The target is the Phage Head-Tail Attachment protein from Hyphomicrobiales.

Target sequence: MSFLDDIPDLIADALGDDFLDAVLTRETVGAPDPATPWEPGAVTTTSYPCKAINDEWASSYLAGGLVNAGDCKVLVLASTLIVEPAPGDRITVRDETFTVVPEGRGQPAVSTDPAKATWTLRASR

Starting binder: SRRRERYLAVLEEREPFAAFVRRVRDEGEPELADVYAAAYDVVARVVRDDDPEALAALDPDTPVGKYARLFKRNPRPMELLIERFLESQ

Here is the predicted structure of the unmutated complex.
């Protein structure tokens, strides 16, 4: 294990109490019931606790139209979340729920940092 | 304040932090090393030099802007990075 491998855990240990309890929710569609194969399968919702905080986008991004005024940037401590976030996931922070939106205007839906300690989510109500 | 005193203490550990940065570079991550060094210097300018614009001017979605803001949320990440390095000696 390299010297660098535990930095995400170290960052999460250092900042966890400054971040909020959050939940990432993912829907998956199961296989259709053989008895009614023409209907979509059951939707299963899985919840993943994590530590996150929602922030405002930089003023230059709003003025330049790179993000909408109702969009939210959500920062997640990566080692507190056991899955990689993806477009379509929902995240609830401070009793507000946002949807991770697809890449647009050169802004990815999900990005990380060079230490892989955080996820940055482009989210919308 | 107590938070400011913790920042000043970690910022006085400039040589241990620089050694940590060199170790990151030696591990094959020179870009990450530069980000840590730059973020540490930004915090020093905000706290020691009372220059909040040093942080406010940085784009929060760049590596340096992101890590400077993480370090400014709490001095603990810098404290732990130094401790991790010293324990690895």
């Amino acid at each position: 294990m390299s010297f660098l491998d535990d930095i995400p855990d170290l960052i999460a240990d250092a900042l966890g109490d400054d971040f909020l309890d959050a939940v990432l929710t993912r829907e998956t569609v199961g296989a259709p019931d053989p008895a009614t194969p023409w209907e979509p399968g059951a939707v299963t919702t899985t919840s993943y606790p994590c530590k996150a905080i929602n922030d405002e986008w930089a003023s230059s991004y709003l003025a330049g139209g790179l993000v909408n005024a109702g969009d939210c940037k959500v920062l997640v401590l990566a080692s507190t979340l056991i899955v990689e976030p993806a477009p379509g996931d929902r995240i609830t922070v401070r009793d507000e729920t946002f949807t991770v939106v697809p890449e647009g205007r050169g802004q990815p839906a999900v990005s990380t940092d060079p230490a892989k300690a955080t996820w940055t989510l482009r989210a919308s109500r | 304040s107590r938070r400011r005193e913790r920042y000043l203490a970690v910022l006085e550990e400039r040589e241990p932090f620089a050694a940590f940065v060199r170790r990151v570079r030696d591990e094959g991550e020179p870009e990450l090393a530069d980000v840590y060094a730059a973020a540490y210097d930004v915090v020093a300018r905000v706290v020691r030099d009372d220059d909040p614009e040093a942080l406010a001017a940085l784009d929060p979605d760049t590596p340096v802007g992101k890590y400077a803001r993480l370090f400014k949320r709490n001095p603990r990440p810098m404290e732990l990075l130094i401790e991790r390095f010293l324990e690895s000696q």

All structures and outcomes here are computed predictions, not measurements, and real binding may differ.

## Trial 1: R73M

Q: The binder's Arg73, in helix 5, rests against the target's Phe19. What does R73M do?

A: The modelled interaction gets stronger, and R73M becomes the current lead. Met73 keeps Phe19 and also reaches the target's Leu15 and Asp18. A flexible, uncharged side chain probably suits this largely hydrophobic patch better.

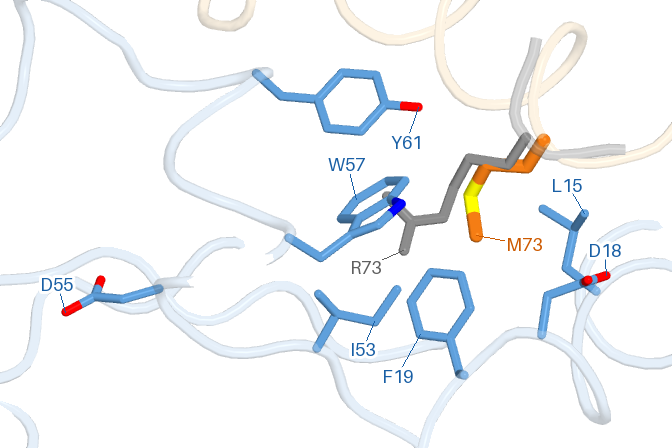
R73M near the target's Leu15, Asp18 and Phe19, with the old side chain gray, the new one orange and target residues blue, as in all close-ups. Each close-up shows one of several predicted models, with close polar atoms joined by dashes; the text follows the consensus of the predictions, so the two can differ.

## Trial 2: L80K

Q: Leu80, in binder helix 6, touches the target's Ala14. How does L80K compare with the current lead?

A: The prediction is about level, so the lead stays. Lys80 keeps Ala14 and forms a salt bridge with the target's Asp13, while the binder's Arg76 gains one with Asp18. These pairs may be too exposed to water to add much.

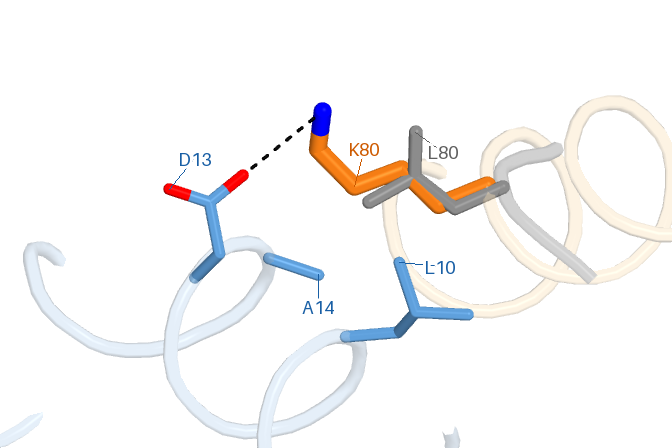
L80K beside the target's Leu10, Asp13 and Ala14.

## Trial 3: N74K

Q: The binder's loop residue Asn74 hydrogen-bonds to the target's Asp18. What follows from N74K?

A: It comes out far behind in the prediction, and the model cannot place the binder reliably. Although lysine complements aspartate in charge, this loop may depend on asparagine's short reach or backbone preferences.

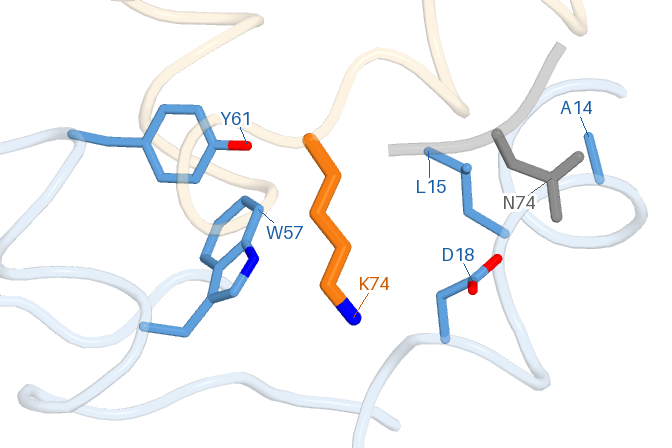
N74K laid onto the earlier design's pose, near the target's Ala14, Leu15 and Asp18.

## Trial 4: L81V

Q: Leu81, in binder helix 6, lies against the target's Ile7. Does L81V make a difference?

A: The modelled interaction gets much weaker. Val81 only grazes Ile7, and a new contact between the binder's Tyr67 and the target's Ile11 does not compensate. Valine is shorter and less suited to helices, so it probably loosens the hydrophobic packing.

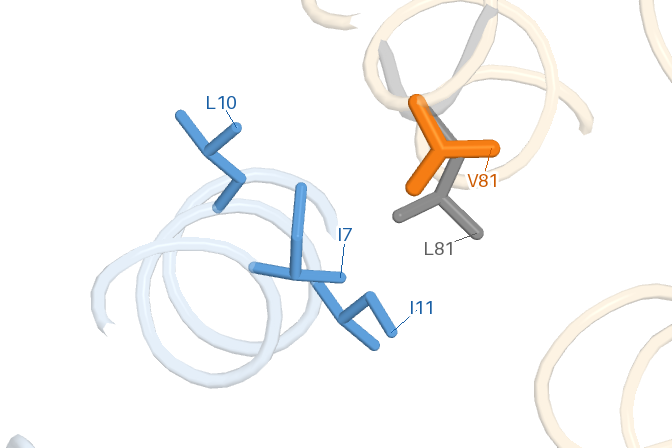
L81V with the target's Ile7, Leu10 and Ile11.

## Trial 5: L70E

Q: The binder's Leu70, in helix 5, contacts the target's Leu15 and Phe19. How does L70E fare?

A: It falls far behind in the prediction. Glu70 keeps Leu15 and hydrogen-bonds to the target's Thr118, but loses Phe19 and sits near the like-charged Asp113. The binder shifts, and its Leu32 leaves Pro114 and Ala115. Lost hydrophobic packing and charge repulsion are likely causes.

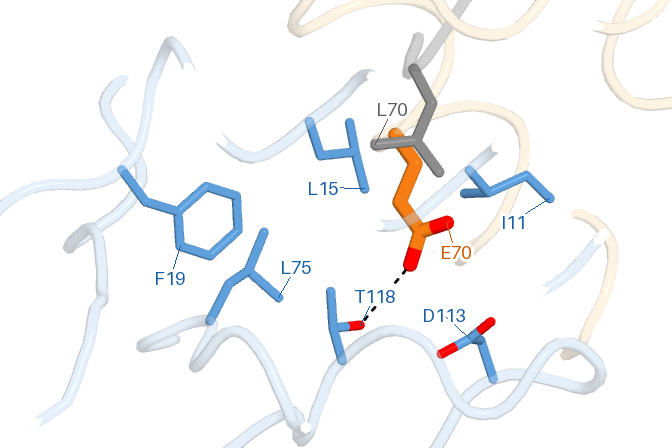
L70E among the target's Leu15, Phe19, Asp113 and Thr118.

## Trial 6: E27F

Q: Glu27, in binder helix 2, leans on the target's Phe3 and Leu4. What is the effect of E27F?

A: The modelled interaction gets weaker. Phe27 keeps both neighbors and adds the target's Ser2, so the contacts do not explain the setback.

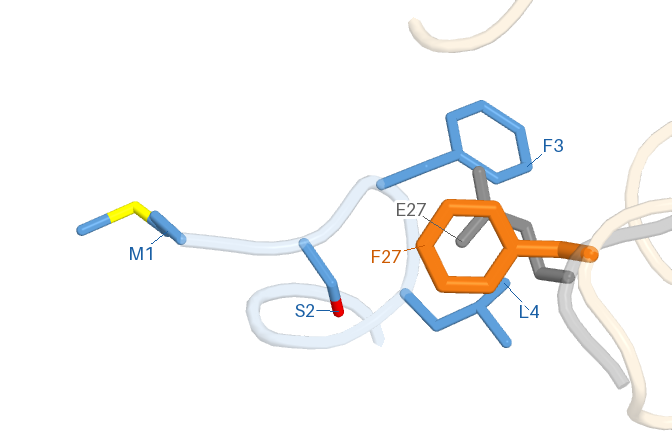
E27F beside the target's Met1, Ser2, Phe3 and Leu4.

## Trial 7: D61V

Q: The binder's loop residue Asp61 forms a salt bridge with the target's Lys73. What happens with D61V?

A: The variant comes out behind in the prediction. Val61 touches the target's Trp57 but offers Lys73 no polar partner. A branched, nonpolar side chain may be a poor fit for this loop.

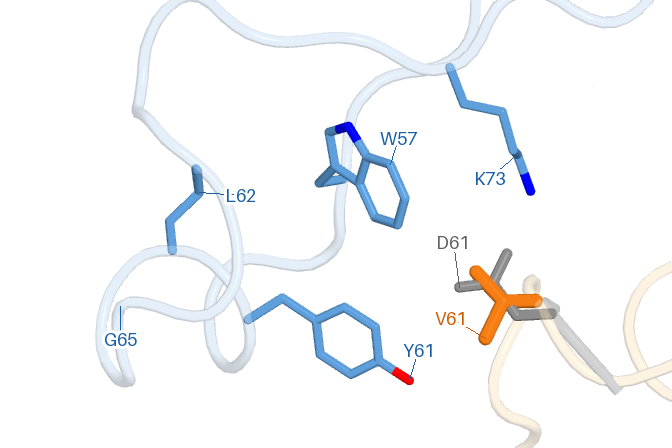
D61V near the target's Trp57, Tyr61 and Lys73.

## Trial 8: Y67F

Q: Tyr67, in binder helix 5, lies against the target's Asp113 and hydrogen-bonds to it. How does Y67F compare?

A: The modelled interaction is essentially unchanged, and the lead stands. Phe67 loses the hydrogen bond but touches Asp113 and Ala115, while the binder's Lys66 meets the target's Leu75. The hydroxyl appears dispensable in this design.

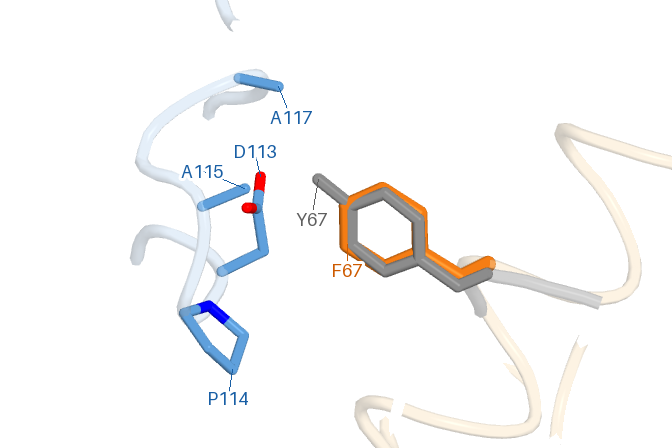
Y67F against the target's Asp113, Pro114, Ala115 and Ala117.

## Trial 9: L32A

Q: The binder's Leu32, in helix 3, sits on the target's Pro114 and Ala115. What does L32A bring?

A: It comes out ahead in the prediction, making R73M/L32A the current lead. Ala32 hardly reaches either residue, but the binder's Glu31 now meets Pro114, Tyr36 meets Ala115 and Pro63 meets Asp113. Binder Lys66 loses its hydrogen bond to the target's Thr120. Removing bulk plausibly lets this target loop settle against the surrounding binder residues.

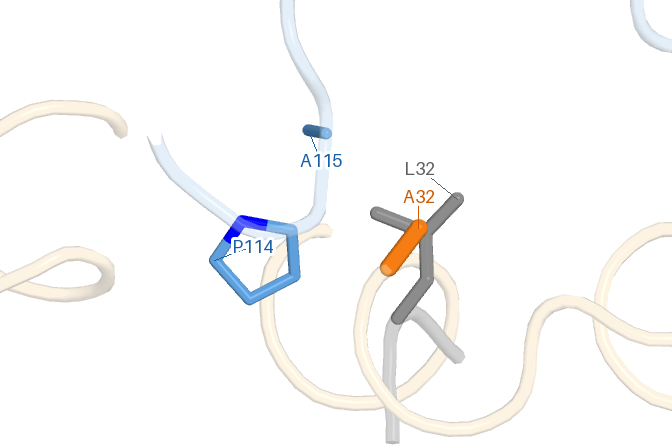
L32A next to the target's Pro114 and Ala115.

## Trial 10: D61Q

Q: In the current lead, binder Asp61 touches the target's Trp57 and Tyr61, hydrogen-bonds to the Ala58 backbone and pairs with Lys73. How does D61Q perform?

A: The prediction hardly moves, and the lead is kept. Gln61 retains only Tyr61, while the binder's Pro60 and Arg69 pick up Trp57. The salt bridge is apparently not essential, so valine's earlier setback may reflect its shape or lack of polarity.

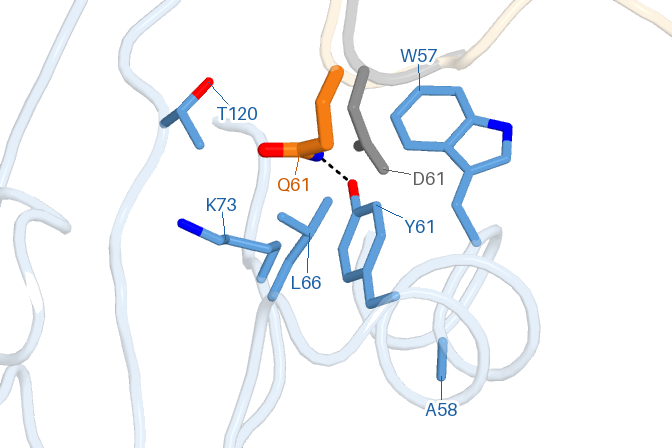
D61Q near the target's Trp57, Ala58, Tyr61 and Lys73.

## Trial 11: P60E

Q: Pro60, in the same binder loop, touches the target's Ala58. Where does P60E land?

A: It is roughly even with the lead in the prediction and is not kept. Glu60 forms a salt bridge with the target's Lys73 but also approaches the negative Asp55. Attraction and repulsion may cancel.

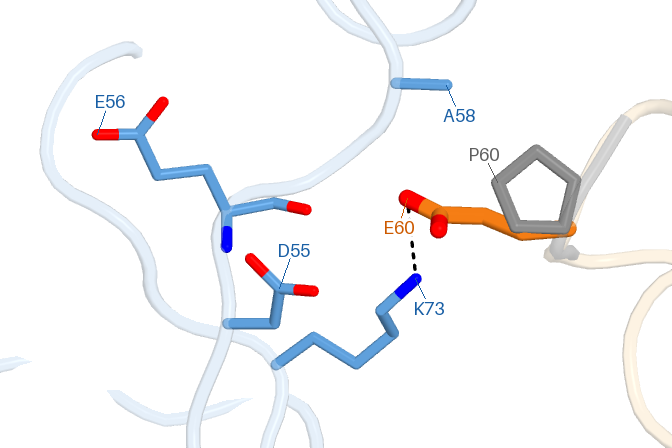
P60E with the target's Asp55, Ala58 and Lys73.

## Trial 12: R84G

Q: Arg84, in binder helix 6, lies along the target's Phe3 and Leu10 and forms a salt bridge with Asp6. What does R84G change?

A: The modelled interaction gets weaker. Gly84 loses the bridge and scarcely contacts Phe3 or Leu10, while other contacts rearrange. Arginine probably contributes through both its hydrocarbon stem and its charged tip, and glycine may also destabilize the helix.

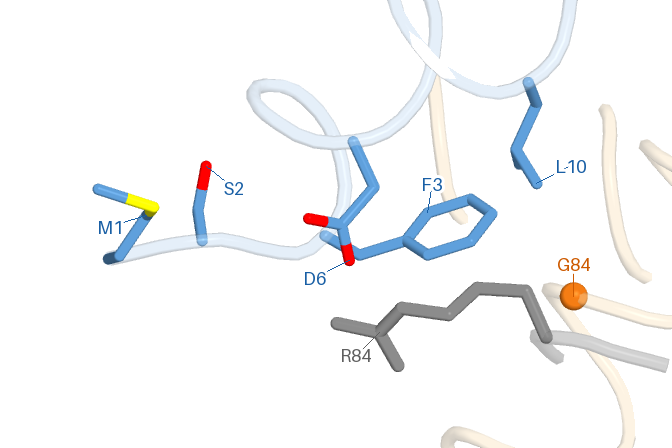
R84G facing the target's Phe3, Asp6 and Leu10.

## Trial 13: P60Y

Q: The lead still has Pro60 against the target's Ala58. What comes of P60Y?

A: The prediction puts it far behind. Tyr60 lies against the target's Lys73, and the binder moves. Its helix 2 gains a contact with Phe3 through Val24 but loses earlier ones with the target's Phe3, Leu4 and Ile7. Since glutamate is tolerated here, the bulky ring is a likelier cause than the loss of proline.

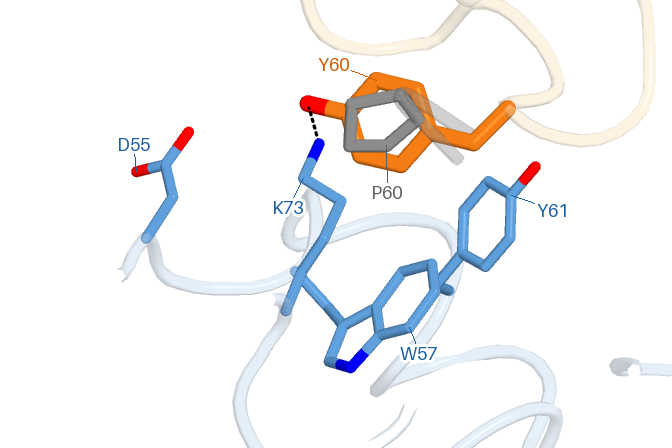
P60Y near the target's Asp55, Trp57, Tyr61 and Lys73, with the old binder laid onto the new pose.

## Trial 14: K66Y

Q: The binder's Lys66, in helix 5, touches the target's Leu75, forms a salt bridge with Asp113 and hydrogen-bonds to Thr118. How does K66Y do?

A: The modelled interaction becomes much weaker. Tyr66 keeps Leu75 and the Thr118 bond but loses Asp113. The binder's Pro63 also leaves Asp113, and Tyr67 loses its hydrogen bonds to the backbone of the target's Lys116 and Ala117. Lysine's charge and slim shape probably help seat this target loop.

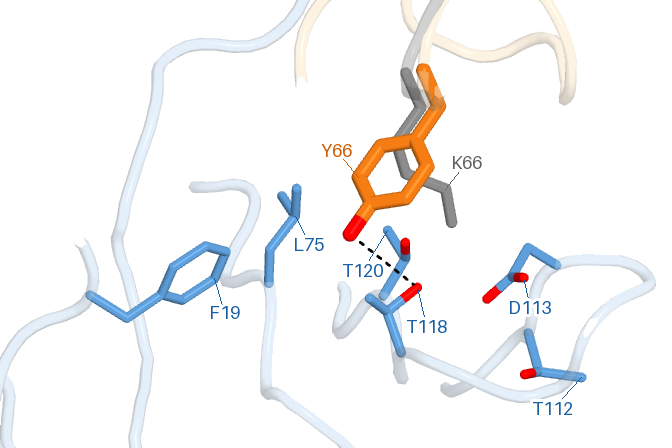
K66Y among the target's Leu75, Asp113, Thr118 and Thr120.

## Trial 15: D59L

Q: The binder's loop residue Asp59 only brushes the target's Ala58, Ser60 and Tyr61. What is the result of D59L?

A: It ends up far behind in the prediction, with no dependable binding position. Such light contacts do not explain this, though aspartate may help shape the binder's own loop.

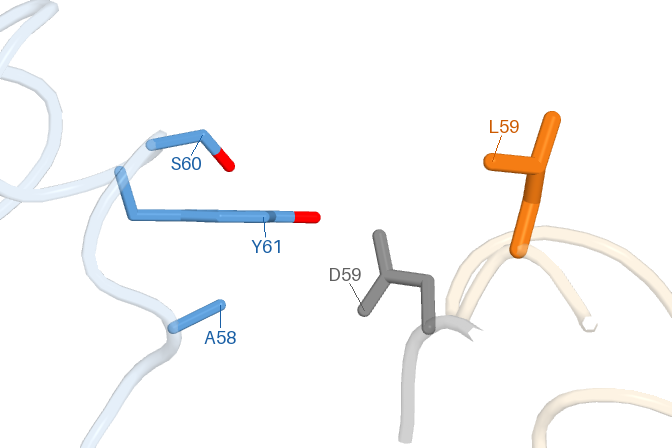
D59L beside the target's Ala58, Ser60 and Tyr61.

## Trial 16: L70A

Q: Binder Leu70 still rests on the target's Leu15 and Phe19. What happens with L70A?

A: The modelled interaction gets far weaker, and the binder's placement becomes uncertain. Alanine adds no charge, so together with L70E this suggests that the site needs leucine's hydrophobic bulk.

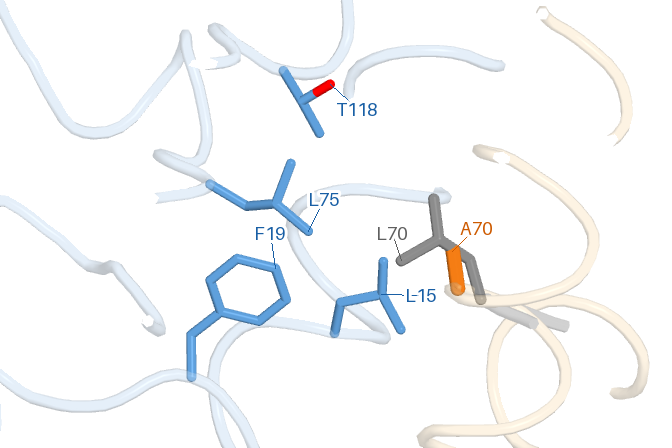
L70A near the target's Leu15, Phe19, Leu75 and Thr118.

## Trial 17: V35M

Q: Val35, in binder helix 3, touches the target's Pro114. Does V35M alter the prediction?

A: It stays about the same, as does the lead. Met35 still touches Pro114. Elsewhere, the binder's Glu29 gains a salt bridge with the target's Lys116, while binder Tyr36 loses Ile7 and packing on Asp113 loosens. These changes may offset one another.

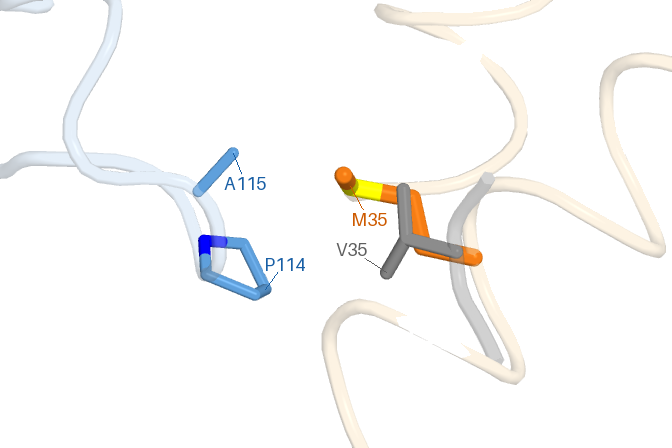
V35M next to the target's Pro114 and Ala115.

## Trial 18: D61E

Q: Binder Asp61 contacts the target's Trp57, Tyr61, Lys73 and the Ala58 backbone. How does D61E compare?

A: The modelled interaction holds steady, and the mutation is not kept. Glu61 preserves the aromatic contacts and the Lys73 salt bridge but loses the backbone hydrogen bond. As with glutamine, a longer polar side chain seems acceptable.

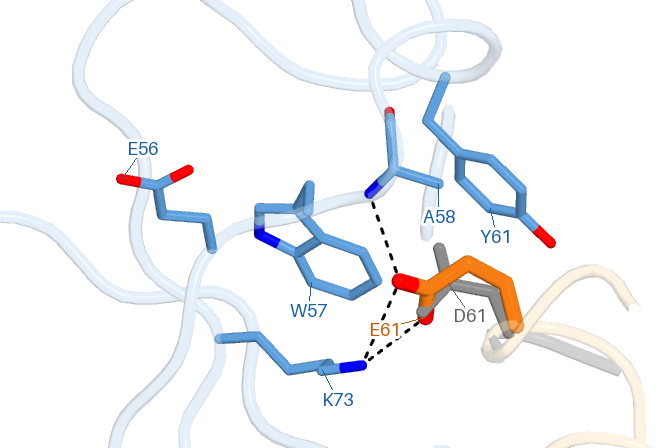
D61E with the target's Trp57, Ala58, Tyr61 and Lys73.

## What the predictions favor

The best design overall is R73M/L32A, which comes out ahead of the start and has a confidently predicted interface.

Final binder: SRRRERYLAVLEEREPFAAFVRRVRDEGEPEAADVYAAAYDVVARVVRDDDPEALAALDPDTPVGKYARLFKMNPRPMELLIERFLESQ

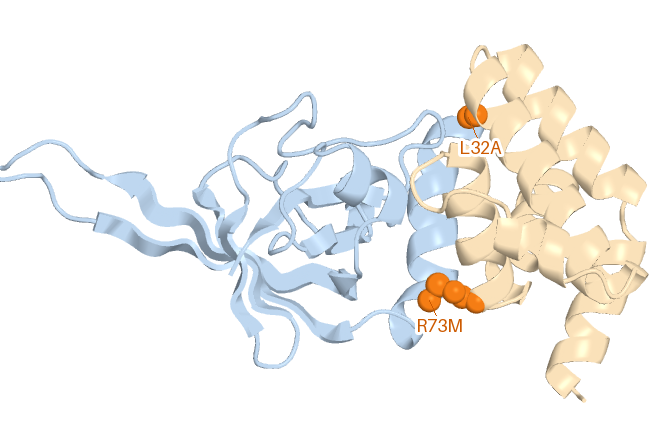
The whole final complex, with the target pale blue, the binder pale orange and the side chains that differ from the start as orange spheres.

The predictions favor hydrophobic cover for the target's Ile7, Leu15 and Phe19, with leucine at binder positions 70 and 81 and methionine at 73. The target's loop around Asp113 and Pro114 is best met by a small residue at binder position 32 and lysine at 66, with either tyrosine or phenylalanine tolerated at 67. Binder Asn74 and Arg84, which partner the target's Asp18 and Asp6, are worth keeping, as is Asp59. Binder position 61 accepts polar side chains, whether acidic or neutral.

The predictions disfavor shrinking binder Leu70 or Leu81, placing an acid at 70, and introducing the aromatic rings tried at 27, 60 and 66. New salt bridges from binder positions 60 and 80 bring no predicted gain, so a close fit appears to matter more to this target than extra charge pairs.